# Shaping a minibinder for a DUF4919 domain-containing protein

How do you get a small helical protein to hold on to a surface made mostly of loops? Our site, on a DUF4919 domain-containing protein, mixes hydrophobic side chains with charges, polar groups and exposed backbone. A binder has to cover the greasy parts while compensating any polar group that it takes away from water.

We have no binding measurements here, so every structure and every effect comes from computational prediction.

Here is the target: MKKWLSLLLILFCFIKSQAQTVSYNDFKKLIPYLQAEDWKNAYRISSDLLSSSEKDTSDYRAIVLYANILSASGMVTQRLMTFEQLEKAISKYKGHKILFSSHPVTQKEGALNAVKFSDAKLAKDAFITATNKEGTYILCFENIIFKKPVNPASFGNSFVRCGGKIDKIEFNPNKSLIWITRLTIKDGFAGASD

And here is the starting minibinder, 79 residues long: MTLAEELLKVLDEKNGNVSEEDYRDAARLALRYYGVDPDSPEVSEEMLHDLADLVGFSYENGFIFEEFEKLLVKRFLRR

The two are predicted to dock like this:
């Protein structure tokens, strides 16, 4: 009995010492704040998740990273963060895996909250203009350079999720709040998402 | 002519040498297109700066302004 209890305590300590990964339940806690555009709390929660999961390569961490960047950009639109503070906060994520929101596909230039592929059949890259819900601020411009060319017709009418590794993070040099962050993604991919 | 066509015309005439004031003039053109006097007191310097930046970013990245028109109307014209 005492030996088995000691083994359980050791196993519990070992489980607690494992590197943390981002779970669906962790990501789920962010959703209400993102939906409410409570950028301050969404930024705080996502920052805590990222700092405790530095070795996690999961898709949920990649989604939380996007939420963090989006929330930090949203804080700039609310004047809760300066462009200098934004740069200090997110420039460290260069080289990290990121996964964007699901979007419809479009062929129209400058479409908001949609994926514009560079070619109708053999796209080498794509662009997403991500806004706040009202569509009054551009939070992030997202350039995705695909690892392999993508055929957008293969998605039919499905929504698409893009991702890859962050190659460059840029900020509005003019300091206007109309657009905040631009991401360039390398080793990009796109997939149907429902 | 659409607003996108008018903006492209005046900006393309600069042959890649588009100044900050050129983008501000293009923003004034956009306001006039929607019947707003760009010299009126209703047009703040911040509004003009932000609109010029939207125009400049759209142009420099090769976007068709038609979808950005929705953002212009909602943000600057409150429609």
């Amino acid at each position: 009995m005492k030996k088995w209890l000691s083994l359980l305590l050791i196993l519990f300590c070992f489980i607690k010492s494992q590197a943390q990964t981002v779970s669906y339940n962790d990501f789920k806690k962010l959703i209400p704040y993102l939906q409410a555009e409570d950028w301050k709390n969404a930024y705080r929660i996502s920052s805590d998740l990222l700092s405790s999961s530095e070795k996690d390569t999961s898709d949920y961490r990649a989604i939380v990273l996007y939420a963090n960047i989006l929330s930090a950009s949203g804080m700039v639109t609310q004047r809760l963060m300066t462009f200098e503070q934004l740069e200090k906060a997110i420039s460290k994520y260069k080289g990290h895996k990121i996964l964007f929101s699901s979007h419809p596909v479009t062929q129209k230039e400058g479409a908001l909250n949609a994926v514009k592929f560079s070619d109708a059949k053999l796209a080498k890259d794509a662009f997403i203009t991500a806004t706040n819900k009202e569509g009054t601020y551009i939070l992030c411009f997202e350039n995705i350079i695909f690892k392999k060319p993508v055929n957008p017709a293969s998605f039919g009418n499905s929504f698409v999720r893009c991702g890859g590794k962050i190659d460059k993070i840029e900020f509005n040099p003019n300091k206007s709040l109309i657009w905040i962050t631009r991401l360039t993604i390398k080793d990009g991919f796109a997939g149907a998402s429902d | 002519m659409t607003l996108a066509e008018e903006l492209l015309k005046v900006l393309d005439e600069k042959n890649g040498n588009v100044s900050e004031e050129d983008y501000r003039d293009a923003a004034r053109l956009a306001l006039r297109y929607y019947g707003v006097d760009p010299d009126s007191p209703e047009v703040s310097e911040e509004m003009l700066h932000d609109l010029a930046d939207l125009v400049g970013f759209s142009y420099e990245n090769g976007f068709i302004f038609e979808e950005f028109e929705k953002l212009l109307v909602k943000r600057f014209l409150r429609r």

The binder meets the target with helix 3, helix 4 and the loop between them. In each round we compare a variant with the parent, meaning the best design so far.

## Round 1: F63Y

We begin in the binder's connecting loop, where F63Y is predicted to destabilize the complex. The phenylalanine rests against target G110 and F127, whereas the tyrosine variant cannot be placed reliably on the target. The added hydroxyl may lack room or a hydrogen-bonding partner. We keep the parent.

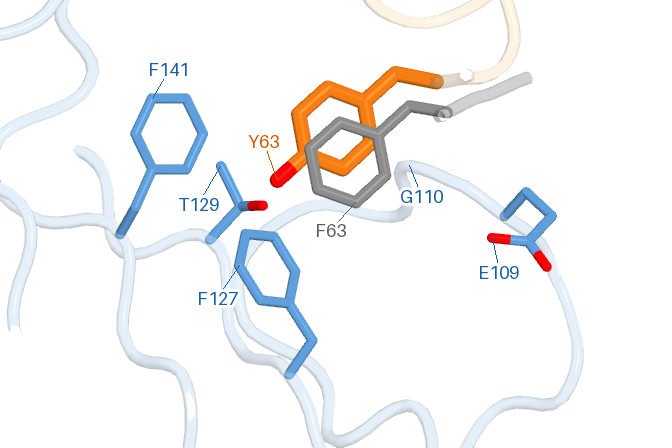
Binder substitution F63Y, with the old side chain in gray, the new one in orange, and target E109, G110, F127, T129 and F141 in blue. Dashes in these pictures mark polar contacts in a single prediction; some don't hold up in repeat predictions, and the text doesn't count them.

## Round 2: F63M

At the same position, F63M leaves predicted stability essentially unchanged. Methionine still touches target G110 and trades F127 for T129 and F141, while binder E67 picks up target K108. A flexible hydrophobic chain can apparently stand in for the ring, but the parent stays as it is.

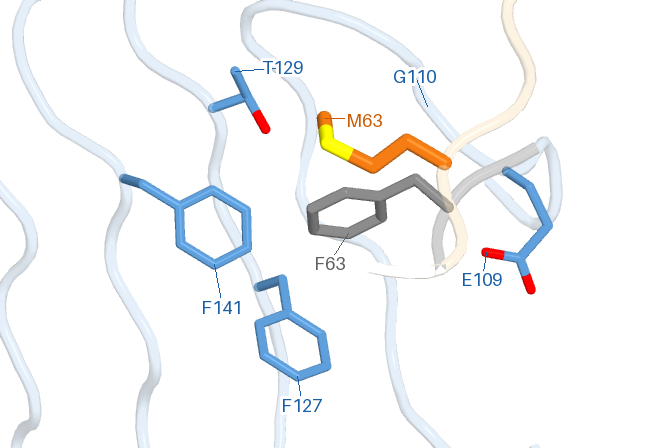
F63M beside target G110, F127, T129 and F141.

## Round 3: F68Q

Moving to helix 4, F68Q destabilizes the modelled complex. Binder F68 has no consistent contact with the target, yet glutamine leaves the binder's placement uncertain. The contacts don't explain this, though the ring might support the binder's own fold. We retain F68.

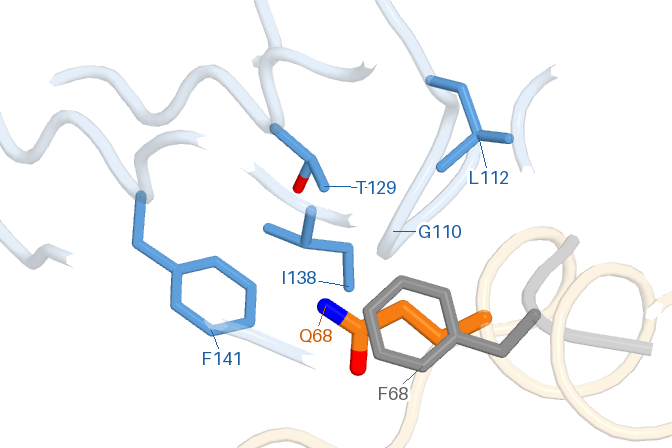
F68Q with target G110, L112, T129, I138 and F141.

## Round 4: F63M, I64M and L71F

Now F63M and I64M in the loop come with L71F in helix 4, and together they are predicted to stabilize the complex. Binder L71 touches target T136 and I138, and the larger phenylalanine extends that patch to G135, Y137 and I178. In the loop, M63 meets target G110 and T129, while M64 gives up isoleucine's contact with target E109. Binder H49 also settles against target N174.

The ring's wider coverage is a tempting explanation, but the substitutions arrive together, so we cannot assign the credit. All three go into the new parent.

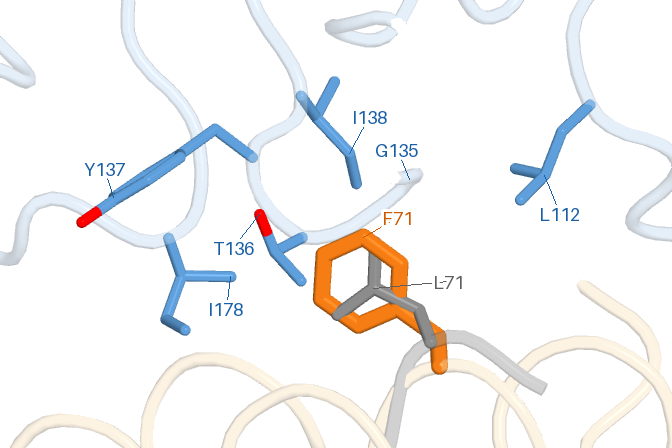
L71F among target L112, G135, T136, Y137, I138 and I178.

## Round 5: E46I

For E46I, in helix 3, the prediction is a strongly destabilized complex. The glutamate forms a salt bridge with target R79, which isoleucine cannot do, and no dependable arrangement of the two proteins emerges. Losing that charge pair is the likely cause, and E46 stays.

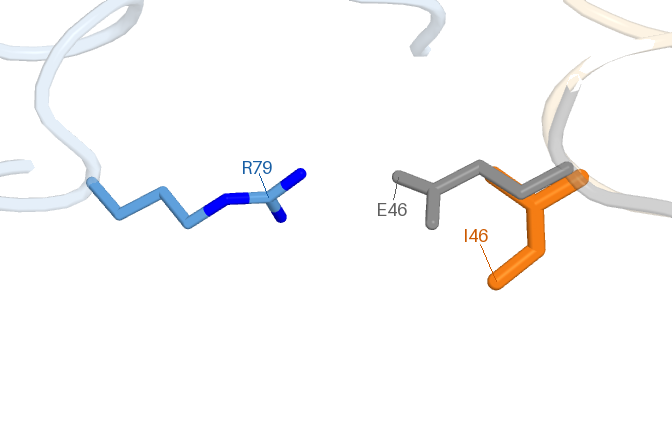
E46I near target R79, with the variant overlaid on the parent's pose.

## Round 6: D53E

Further along helix 3, D53E is predicted to destabilize the complex severely. The aspartate hydrogen-bonds to N172, N174 and S176 in a target loop, while the glutamate variant has no well-defined fit. Notice that the charge is the same. One extra methylene probably pushes the carboxylate out of register with its partners. We keep D53.

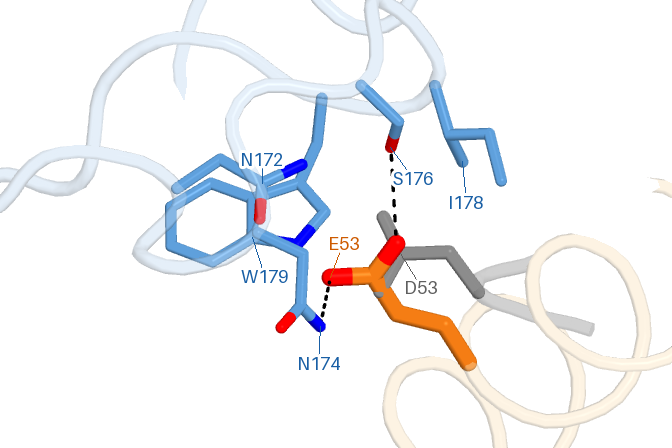
D53E facing target N172, N174, S176, I178 and W179.

## Round 7: F71I

Back in helix 4, F71I has a destabilizing effect on the computed complex. Isoleucine keeps target I138 and reaches L112, but loses G135, T136, Y137 and I178. Binder H49 also loses its packing against target N174. Both leucine and isoleucine cover less of this surface than phenylalanine, which suggests that a broad ring suits it. F71 remains.

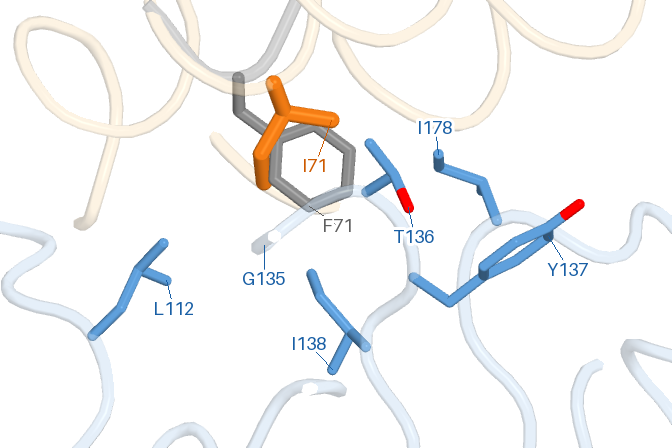
F71I alongside target L112, G135, T136, Y137, I138 and I178.

## Round 8: F68E

With F68E, also in helix 4, we get a large predicted destabilization. Again the phenylalanine has no regular target partner to lose, and again the variant's position is unresolved. Since glutamine and glutamate both fare badly, we may infer that this spot prefers a hydrophobic side chain. The parent is unchanged.

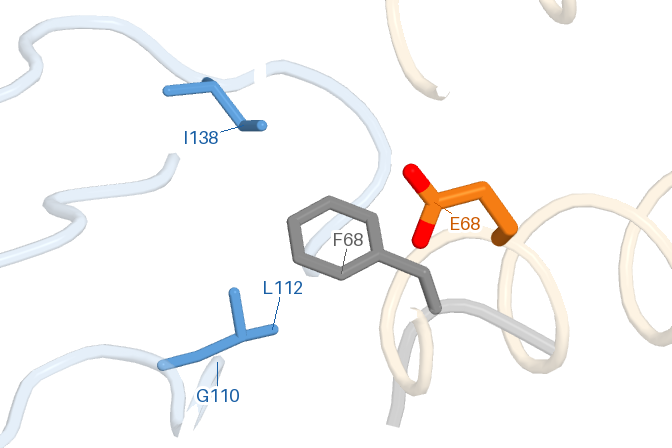
F68E with target G110, L112 and I138.

## Round 9: E46I, H49Y and M63Y

Combining E46I and H49Y in helix 3 with M63Y in the loop is predicted to destabilize the complex greatly. In the parent, E46 pairs with target R79, H49 hydrogen-bonds to the backbone of target N174, and M63 lies against target G110 and T129. The variant gives us no trustworthy contacts. E46I is very costly alone and could account for this, so we learn little about either tyrosine. None of these substitutions is kept.

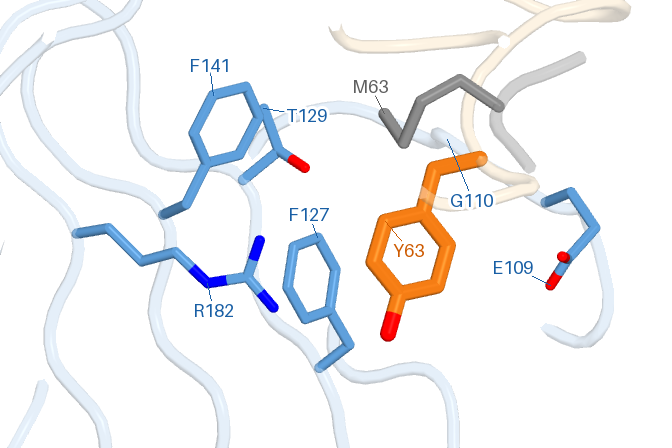
M63Y near target E109, G110, F127, T129, F141 and R182.

## Round 10: H49Q, N61I and E67V

Take H49Q and N61I in helix 3, add E67V in helix 4, and the modelled complex is sharply destabilized. The original residues all make polar links: H49 to the backbone of target N174, N61 to target R182, and E67 through a salt bridge to target K108. Isoleucine and valine cannot replace such links, which may explain why no clear binding mode appears. We cannot single out one substitution, and the parent stands.

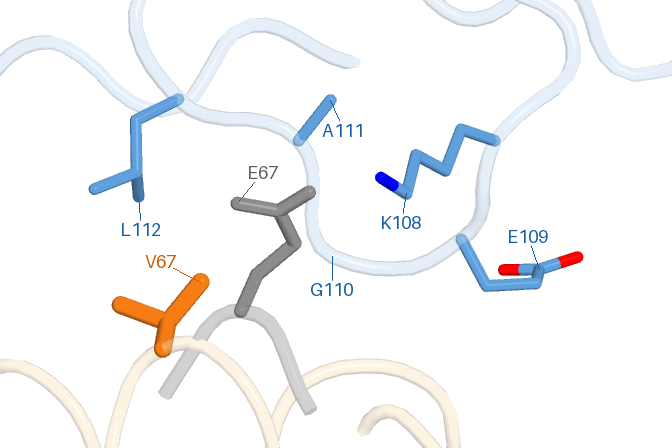
E67V overlaid on the parent's pose, beside target K108, E109, G110, A111 and L112.

## Round 11: D53S, L54F and M63G

D53S and L54F in helix 3, together with M63G in the loop, are expected to destabilize the complex heavily. The parent's D53 bonds to the target loop around N174, L54 touches target I178, and M63 covers target G110 and T129. Where the variant sits is unclear. Serine may be too short, phenylalanine too bulky or glycine too flexible, and this round cannot separate those possibilities. We leave all three behind.

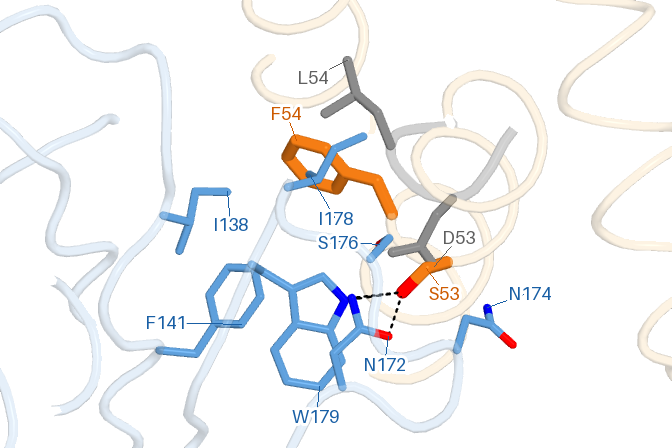
D53S and L54F with target I138, F141, N172, N174, S176, I178 and W179.

## Round 12: R75D

Reversing a charge in helix 4 with R75D strongly destabilizes the predicted complex. Arginine lies along target T136, Y137 and I178 and hydrogen-bonds to the T136 backbone. With aspartate, the binder finds no convincing position, plausibly because this side chain has neither the reach nor a hydrogen to donate. R75 stays.

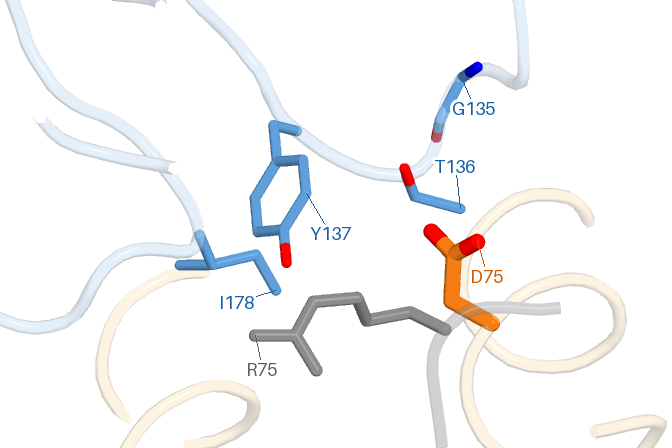
R75D next to target G135, T136, Y137 and I178.

## Round 13: H49K

In helix 3, H49K is predicted to destabilize the complex. Histidine nestles against target N174 and S176 and bonds to the N174 backbone, while lysine makes no lasting contact. Lysine can donate hydrogen bonds too, so the compact ring's shape may be what matters. We keep H49.

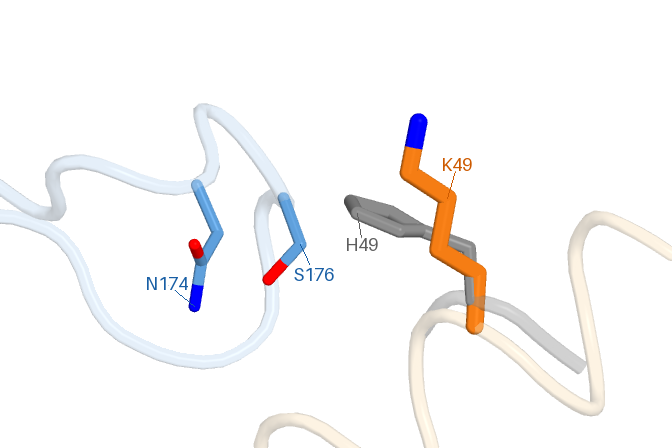
H49K beside target N174 and S176.

## Round 14: F57I

F57I, also in helix 3, stabilizes the computed complex. Phenylalanine touches target I138, F141 and W179, and isoleucine retains only F141 and W179. The hydrogen bond from binder N61 to target R182 disappears as well. These losses don't explain a gain, although a smaller side chain might sit more comfortably against the target's rings. This variant becomes the parent.

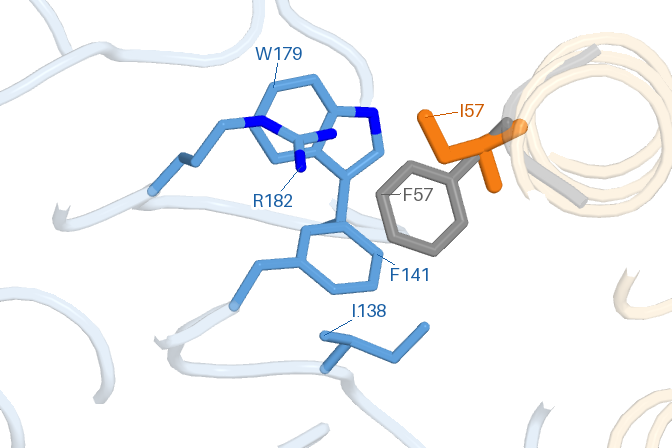
F57I among target I138, F141, W179 and R182.

## Round 15: F65N

In the connecting loop, F65N is predicted to stabilize the complex greatly. Phenylalanine leans against target E109, whereas asparagine hydrogen-bonds to that residue's backbone. Binder E67 also gains contact with target A111. A small amide probably suits this polar edge better than a hydrophobic ring does. We carry F65N forward.

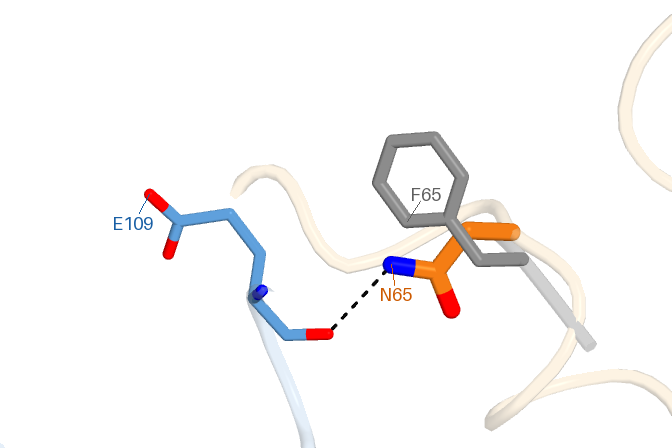
F65N beside target E109.

## What this target asks of a binder

The best design overall carries F57I, F63M, I64M, F65N and L71F. Its interface is modelled with confidence, and its complex is predicted to be far more stable than the starting one.

Here is its sequence: MTLAEELLKVLDEKNGNVSEEDYRDAARLALRYYGVDPDSPEVSEEMLHDLADLVGISYENGMMNEEFEKFLVKRFLRR

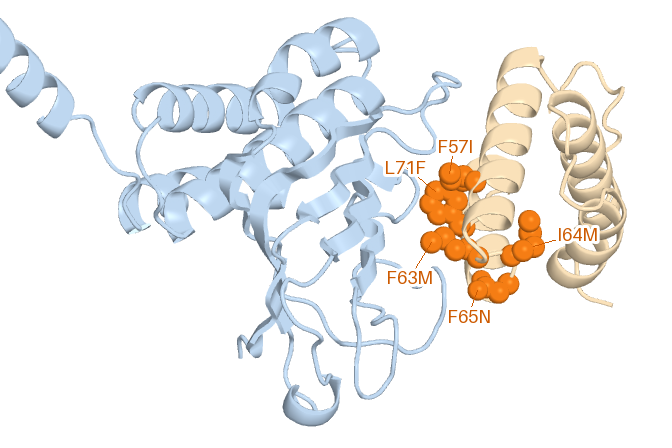
The whole final complex, with the target in pale blue, the binder in pale orange, and side chains that differ from the start as orange spheres.

So what do the predictions favor? On binder helix 3, they favor closely matched polar groups: glutamate at 46 for target R79, histidine at 49 for the target's N174 backbone, and a short aspartate at 53 for target N172, N174 and S176. At binder position 57, isoleucine is preferred to phenylalanine against target F141 and W179.

In the binder's loop, position 63 accepts phenylalanine or methionine, and 65 does better with an asparagine that bonds to the target backbone. On helix 4, the predictions favor a broad ring at 71 and arginine at 75, both against the target surface around T136 and Y137, along with phenylalanine at 68.

They argue against removing the binder's charge at 46, lengthening the acid at 53, shrinking 71 to isoleucine or reversing the charge at 75. They also disfavor lysine at 49, tyrosine at 63 and polar replacements at 68, even though that position has no regular contact with the target.